A leucine on one strand of the target lies among four hydrophobic side chains of the starting antibody, while a tyrosine hydrogen-bonds to its backbone. The target is a ribbon-helix-helix CopG domain-containing protein from Oryzomicrobium, and the binder is an Fv.

Target sequence: MHPKFLTARITEENKNELKKSGLMAKALETYIAEATIETIIDALKARFETGRVVGEDIKQAAFLIDPAVCAKLDEFAARTGLSCDLIVRLIIESHQKED

Starting design: VH: EVQLVESGGGLIQPGGSLRLSCVVSGFTISDYIMSWIRQAPGKGLEWVSVIALQGYASYADSVKGRFTISRDSSQNTLYLQMNSLRAEDTAVYYCARILYGNSAWGQGTLVTVSS VL: DIQMTQSPSPLSASVGDRVTITCQASQDIYENLNWYQQKPGKAPKLLIHDADDLEAGVPSRFSGSGSGTDFTFTISSLQPEDIATYYCQQSKDLPLTFGGGTKVEIK

Folding the sequences together gives this model.
Amino acid sequence: MHPKFLTARITEENKNELKKSGLMAKALETYIAEATIETIIDALKARFETGRVVGEDIKQAAFLIDPAVCAKLDEFAARTGLSCDLIVRLIIESHQKED
Amino acid sequence: EVQLVESGGGLIQPGGSLRLSCVVSGFTISDYIMSWIRQAPGKGLEWVSVIALQGYASYADSVKGRFTISRDSSQNTLYLQMNSLRAEDTAVYYCARILYGNSAWGQGTLVTVSS
Amino acid sequence: DIQMTQSPSPLSASVGDRVTITCQASQDIYENLNWYQQKPGKAPKLLIHDADDLEAGVPSRFSGSGSGTDFTFTISSLQPEDIATYYCQQSKDLPLTFGGGTKVEIK
Repeated sequence: MHPKFLTARITEENKNELKKSGLMAKALETYIAEATIETIIDALKARFETGRVVGEDIKQAAFLIDPAVCAKLDEFAARTGLSCDLIVRLIIESHQKED
Repeated sequence: EVQLVESGGGLIQPGGSLRLSCVVSGFTISDYIMSWIRQAPGKGLEWVSVIALQGYASYADSVKGRFTISRDSSQNTLYLQMNSLRAEDTAVYYCARILYGNSAWGQGTLVTVSS
Repeated sequence: DIQMTQSPSPLSASVGDRVTITCQASQDIYENLNWYQQKPGKAPKLLIHDADDLEAGVPSRFSGSGSGTDFTFTISSLQPEDIATYYCQQSKDLPLTFGGGTKVEIK
């Protein structure tokens, strides 16, 4: 297995969250590695409860990620029925400060 | 200050082997996706190999099976093992951090493959 | 593989001229395109990442635009120190690929 680019649709706010570490790909892999199904469900609930609107341009960004990270995202998609794009956004949002 | 210093280039006959080294300071190489890029004399840039954050690697088709990228985090050093060298591998080889902006490149090391 | 076609090559211009270099990808790469400057005997230097994001310390006369398959790099007023070869590079997929380069010379 070799690394592949993950293409994800993310907002500028998502991109800024990943940039806080200065290491966008490392931040993304760390967030996915720490995530659980509960992380995804809680982030989805937070979107609904706050009425938060994804109002910025969504751009497709490419991230070179390792095979284990790809496999974990595929498992999340299979278990939740959500698209990988949405799962990635939800995971990033779970690390953004509430309020 | 960020520095990348390549070494190990030289003159080698076809079929020979060389190991390139890239000693890095100013950042920890295992925190970044690292690449080798080469440039044949008077020609453009060609990507050779990448090593991702967890150590998995990918290669250009022209070098696959002959070249191996690796790193030693304790020495903060990136390597390129080049086997079965061919004349078309003649190039300056750059060690680089090139993804996601804020790139860093070494000054390169020349590999000449000639009989 | 994603092929990158760069034009013109070469390019001659006068100091103060507006210089435009184009880069075309064989597939949609969204905004995942970088622009590099390489001076003779030196390593490439990143000027612009993600099509239009200027790197820190790069003069504002440099700019980039485009998305999808068609990209433009512009020097608004060519300076003598801008003599170099310029490369585009896509970062959407492996293998990473570069344009053929545009050598900019002063008339």

That leucine is Leu64. Numbering runs sequentially along each chain, rather than by an antibody scheme. Binder residues are marked VH or VL, and unmarked residues are the target's. All structures and binding effects here are computed, not measured. Each candidate is built on and compared with the baseline, the best design so far.

## Candidate 1

VH D31E lengthens an aspartate salt-bridged to Lys26, and VL K92Q replaces a lysine that grazes Phe5, Thr7 and Ala62. Predicted binding is much weaker, and no reliable pose emerges. The salt bridge may depend on length as well as charge, but either mutation could be responsible.

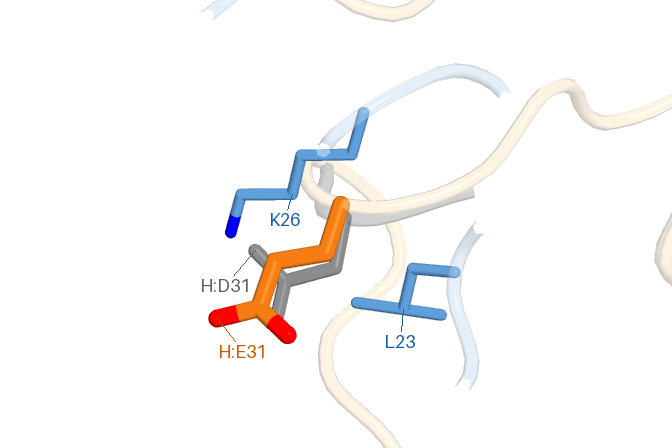
VH D31E overlaid on the baseline pose near Leu23 and Lys26, with the old side chain gray, the new one orange and target residues blue. Throughout, dashed lines are the polar contacts of just the one model drawn; only those that persist from model to model count as bonds in the text.

## Candidate 2

VH D31S removes the charge facing Lys26, VH Y56N the ring against Pro3, Asp66 and Pro67, and VL Y30R a tyrosine that touches Thr7 and hydrogen-bonds to Gln60. The trio is predicted to impair binding severely. Its placement is uncertain, but losing a salt bridge and two packing rings is a plausible cause.

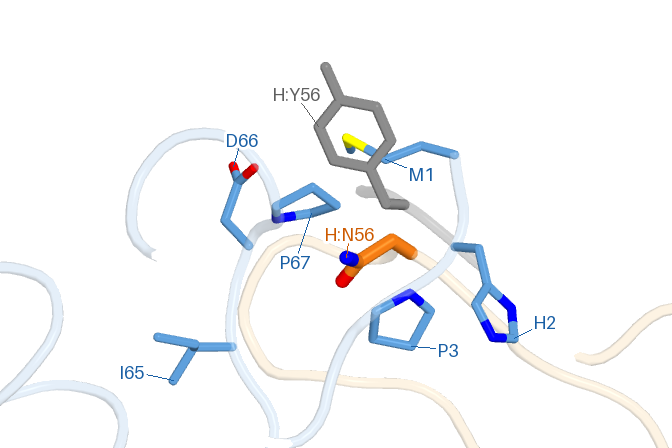
VH Y56N with Pro3, Asp66 and Pro67.

## Candidate 3

VH Y100E replaces the tyrosine that packs against Ala25 and Phe63 and hydrogen-bonds to the Leu64 backbone. With it come VH Y32H, at a Leu23 contact, and VL D93E, which just brushes Phe5. A far weaker binder is expected, with no dependable pose. Putting a charge against nonpolar surface at VH 100 is probably costly.

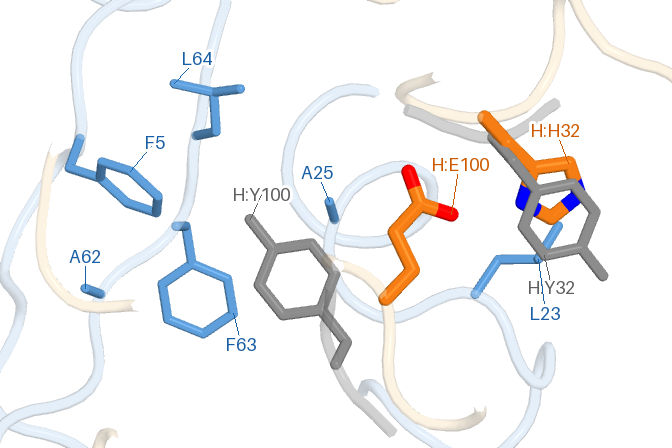
VH Y100E and Y32H overlaid on the baseline pose near Leu23, Ala25, Phe63 and Leu64.

## Candidate 4

VH Y56R changes the ring beside Pro3, Asp66 and Pro67, and VH L99H a leucine touching Phe5 and Leu64. Together they are predicted to destabilize the complex greatly, leaving its geometry unresolved. Arginine could in principle pair with Asp66, but both mutations bring polar groups to largely hydrophobic contacts.

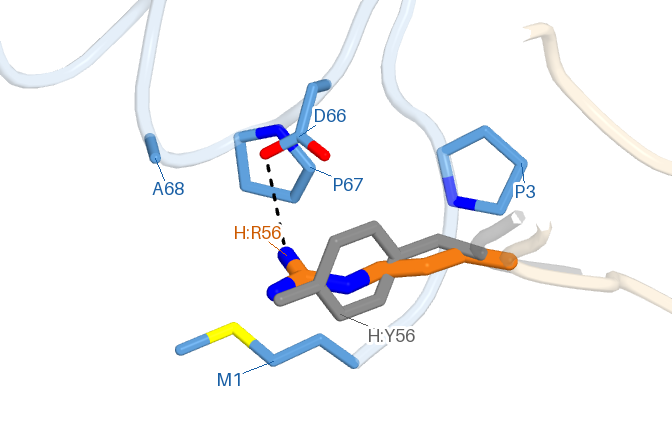
VH Y56R with Pro3, Asp66 and Pro67.

## Candidate 5

VH I33M and VH V50N alter two branched side chains resting on Leu64. Predicted binding is far weaker, and the model finds no convincing arrangement. Methionine is more flexible than isoleucine, and asparagine has no hydrogen-bond partner in a leucine side chain, so either might loosen the packing.

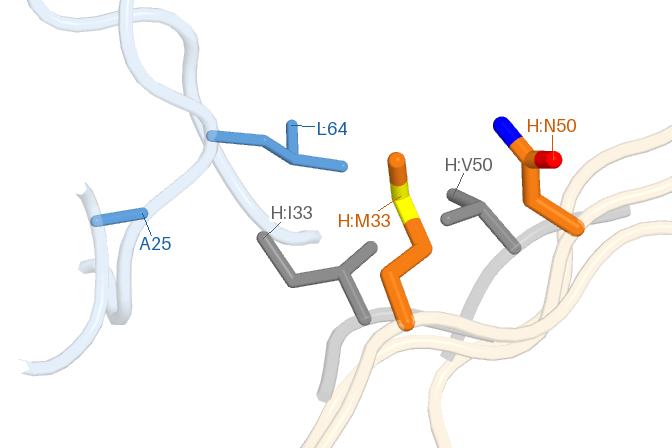
VH I33M and V50N with Ala25 and Leu64.

## Candidate 6

VH Y100I swaps out the tyrosine at Ala25, Phe63 and the Leu64 backbone, while VL L94M changes a contact with Phe5 and Leu64. The pair is predicted to impair binding sharply, and no pose can be trusted. Both remain hydrophobic, which suggests that shape or the tyrosine's hydrogen bond matters too.

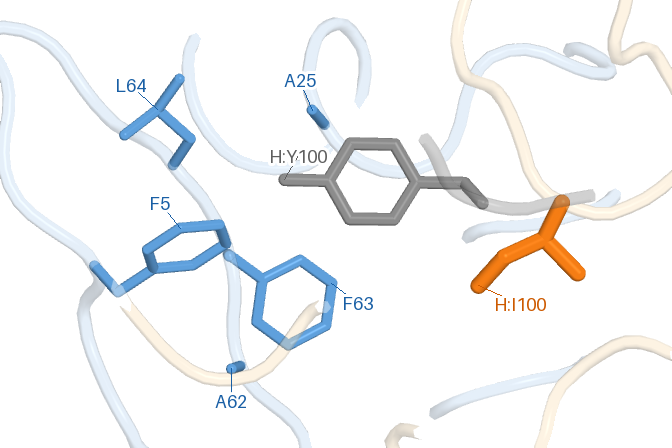
VH Y100I overlaid on the baseline pose near Ala25, Phe63 and Leu64.

## Candidate 7

VL E31W and VL D93W put tryptophans in place of acids that lightly touch Lys59 and Gln60, and Phe5, respectively. This is expected to be a much weaker binder, without a settled pose. Such slight contacts do not explain the result, though added bulk or lost charge might.

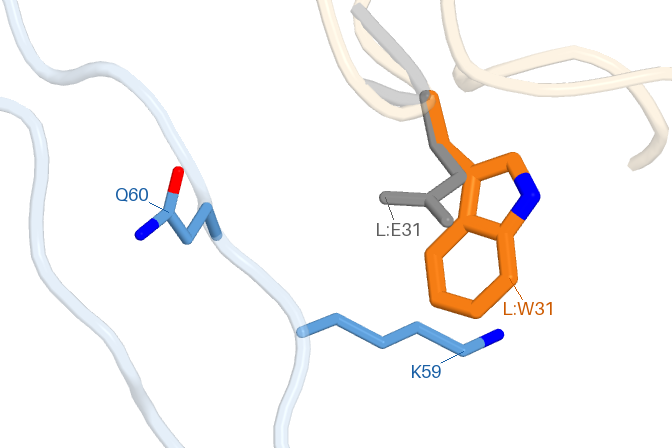
VL E31W overlaid on the baseline pose near Lys59 and Gln60.

## Candidate 8

VH A52G trims a contact with Pro3, VH Y56L replaces the ring over Pro3, Asp66 and Pro67, and VL N32F replaces an amide hydrogen-bonded to the backbone of Gln60 and Ala62. A large destabilization is predicted, with no credible docking. Phenylalanine cannot supply those side-chain hydrogen bonds, and packing around Pro3 probably thins.

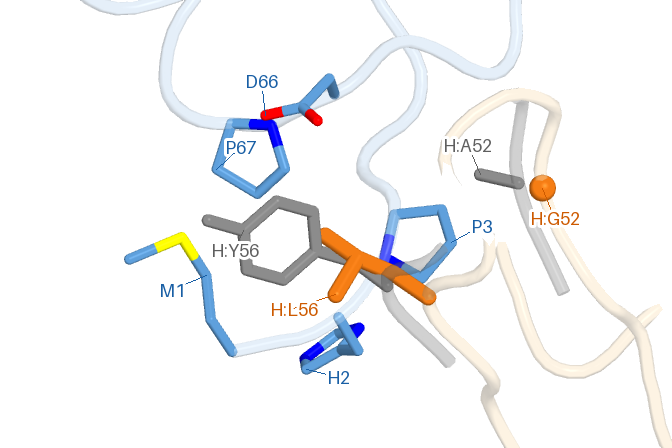
VH Y56L and A52G with Pro3, Asp66 and Pro67.

## Candidate 9

VH V50I adds a carbon to the valine on Leu64, and VH A52S adds a hydroxyl to the alanine on Pro3. Predicted binding is much stronger, and both mutations enter the baseline.

VH Ile50 still packs against Leu64, perhaps more snugly. VH Ser52 keeps the Pro3 contact and gains a hydrogen bond to Asp66. These small additions seem to extend the fit without disturbing it, although their shares cannot be separated. Elsewhere, VH Asp31 picks up Leu23, VL Asn32 packs against Ala62, and VL Glu31 hydrogen-bonds to the Gln60 backbone, while VL Tyr30 loses its hydrogen bond to Gln60.

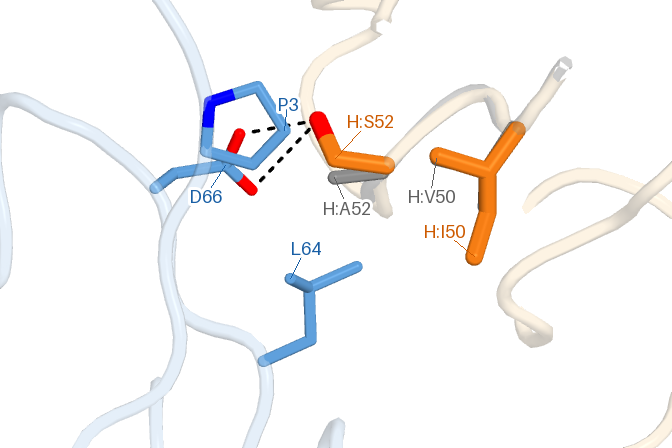
VH A52S and V50I with Pro3, Leu64 and Asp66.

## Candidate 10

VH D31N neutralizes the partner of Lys26, and VH Y100M replaces the ring at Ala25, Phe63 and Leu64. VL D50E lengthens an aspartate that pairs with Lys15 and makes a backbone hydrogen bond to Lys59. The set is predicted to impair binding heavily, and the pose becomes unreliable. Forfeiting both the Lys26 salt bridge and the hydrogen bond to Leu64 could account for this.

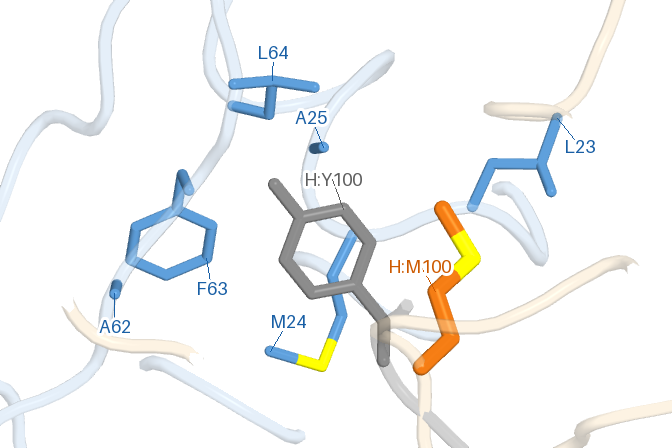
VH Y100M with Ala25, Phe63 and Leu64.

## Candidate 11

VH Y100L again changes the tyrosine spanning Ala25, Phe63 and Leu64, and VL K92H changes a lysine now resting on Thr7. The candidate is expected to be a far weaker binder and cannot be placed with confidence. Like the earlier substitutes at VH 100, leucine lacks the ring and hydroxyl, though none was tested alone.

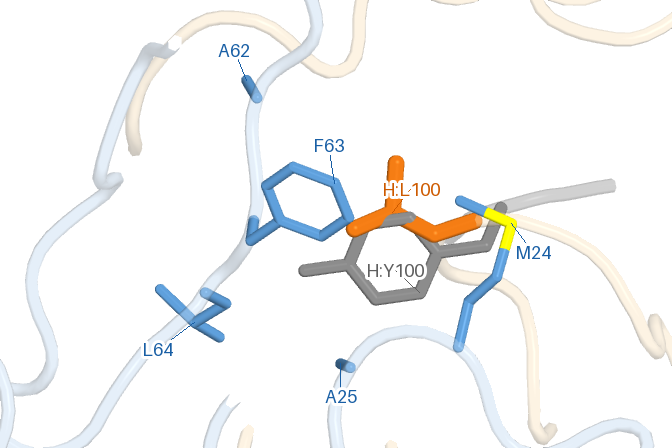
VH Y100L with Ala25, Phe63 and Leu64.

## Candidate 12

VH S52Q enlarges the serine at Pro3 and Asp66, VH Y56R replaces a ring now touching Met1, Pro3 and Pro67, and VL D93P alters a glancing contact with Phe5. Predicted binding is much weaker, with no clear pose. Glutamine may be too long for the space, and proline could distort the VL loop.

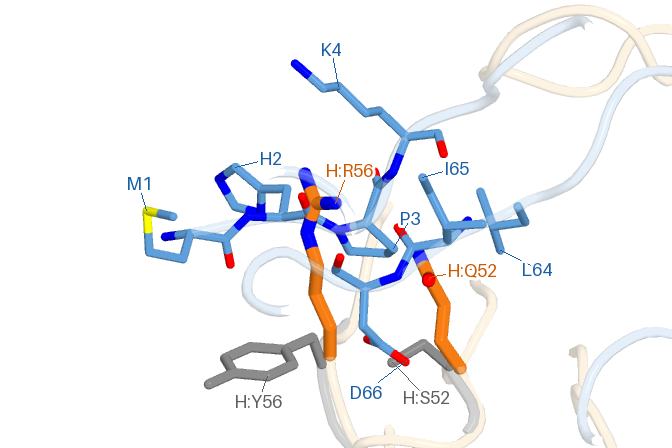
VH Y56R and S52Q overlaid on the baseline pose near Met1, Pro3 and Asp66.

## Candidate 13

VL E31D shortens a glutamate that lies against Lys59 and hydrogen-bonds to the Gln60 backbone. VL S91G trims a serine skimming Phe5 and Ala62, and VH G101A changes a glycine with no consistent target contact. They are predicted to destabilize the complex markedly, and its structure is left in doubt. Aspartate may fall short of Gln60, and exchanging glycines can reshape loops.

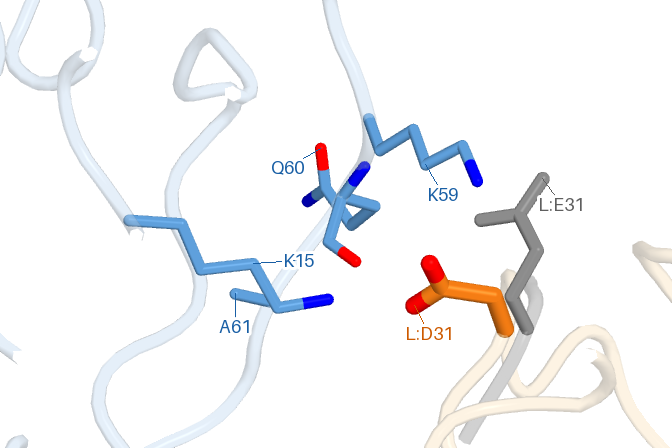
VL E31D with Lys59 and Gln60.

## Candidate 14

VL E31L and VL N32D change neighbors that between them hydrogen-bond to the backbone of Gln60 and Ala62. VH Y32R replaces the ring on Leu23. A much weaker binder is expected, and no firm pose is found. Leucine has no polar tip and aspartate lacks asparagine's donor group, so the hold on the target strand probably suffers.

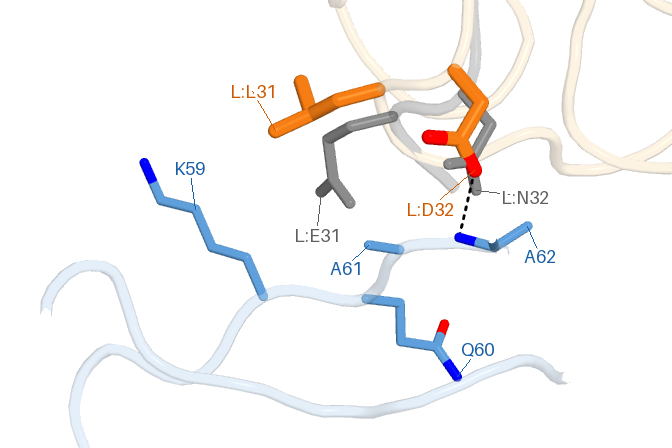
VL N32D and E31L with Lys59, Gln60, Ala61 and Ala62.

## Candidate 15

VH D31Y replaces the acid at Leu23 and Lys26, VH Y56I the ring at Met1, Pro3 and Pro67, and VL D93V an aspartate at the fringe of Phe5. Predicted binding is far weaker, again without a trustworthy pose. Tyrosine cannot form the salt bridge, and branched isoleucine may fit the prolines poorly.

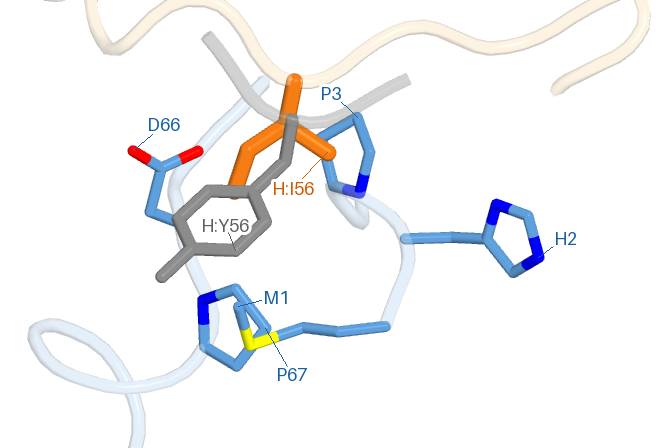
VH Y56I with Met1, Pro3 and Pro67.

## Candidate 16

VH Y56F removes the hydroxyl from the ring on Met1, Pro3 and Pro67, and VL Y30F does the same at Thr7 and Gln60. VL D50L replaces the aspartate that pairs with Lys15 and bonds through the backbone to Lys59. The combination is predicted to improve binding and becomes the baseline.

Both phenylalanines keep their packing partners, and neither hydroxyl was hydrogen-bonding to the target in the preceding baseline. VL Leu50 gives up the salt bridge, retains the backbone bond and packs against Lys59 and Ala61. That added nonpolar contact may outweigh the lost charge, but no mutation is isolated here.

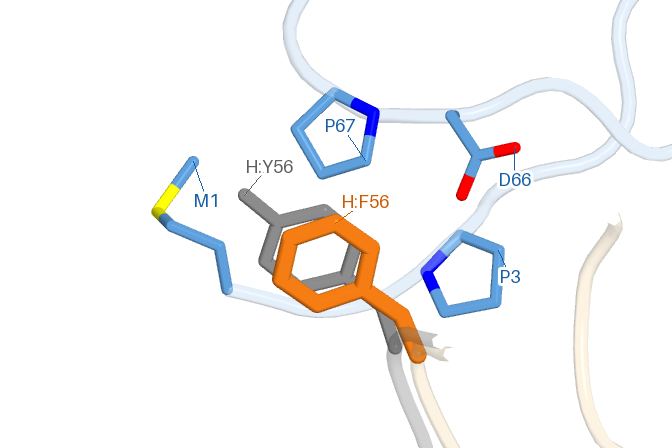
VH Y56F with Met1, Pro3, Asp66 and Pro67.

## What the target asks for

The best design overall is candidate 16, carrying VH V50I, A52S and Y56F with VL Y30F and D50L. Its predicted binding is much stronger than the starting design's, and its modelled interface is moderately confident.

Final design: VH: EVQLVESGGGLIQPGGSLRLSCVVSGFTISDYIMSWIRQAPGKGLEWVSIISLQGFASYADSVKGRFTISRDSSQNTLYLQMNSLRAEDTAVYYCARILYGNSAWGQGTLVTVSS VL: DIQMTQSPSPLSASVGDRVTITCQASQDIFENLNWYQQKPGKAPKLLIHLADDLEAGVPSRFSGSGSGTDFTFTISSLQPEDIATYYCQQSKDLPLTFGGGTKVEIK

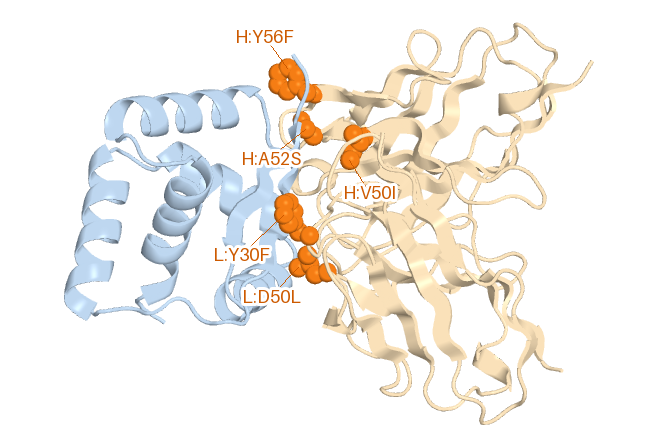
The whole final complex, with the target pale blue, the binder pale orange and side chains that differ from the start as orange spheres.

The predictions favor hydrophobic cover for Leu64 and Phe5, supplied by VH Ile33, Ile50 and Leu99 and VL Leu94 and Leu96. They favor tyrosine at VH 100, which combines packing with a hydrogen bond to the Leu64 backbone. Pro3 and Pro67 appear to suit an aromatic ring at VH 56, with a small hydroxyl at VH 52 to reach Asp66.

Along the target strand, the preferred pattern is a ring at VL 30, hydrogen bonds from VL Glu31 and Asn32 to the backbone, and leucine at VL 50. Acids meet the surrounding lysines: VH Asp31 at Lys26, VL Asp52 at Lys59, and VL Asp53 at Lys15 and Lys19.

Every candidate combines mutations, so single-position rules remain inferences. With that limit, the predictions favor small changes that preserve shape. They argue against polar groups on the Leu64 and Phe5 patch, replacing contact rings with nonaromatic side chains, adding bulk at the edges, and disturbing the Lys26 salt bridge or the hydrogen bonds to the target backbone.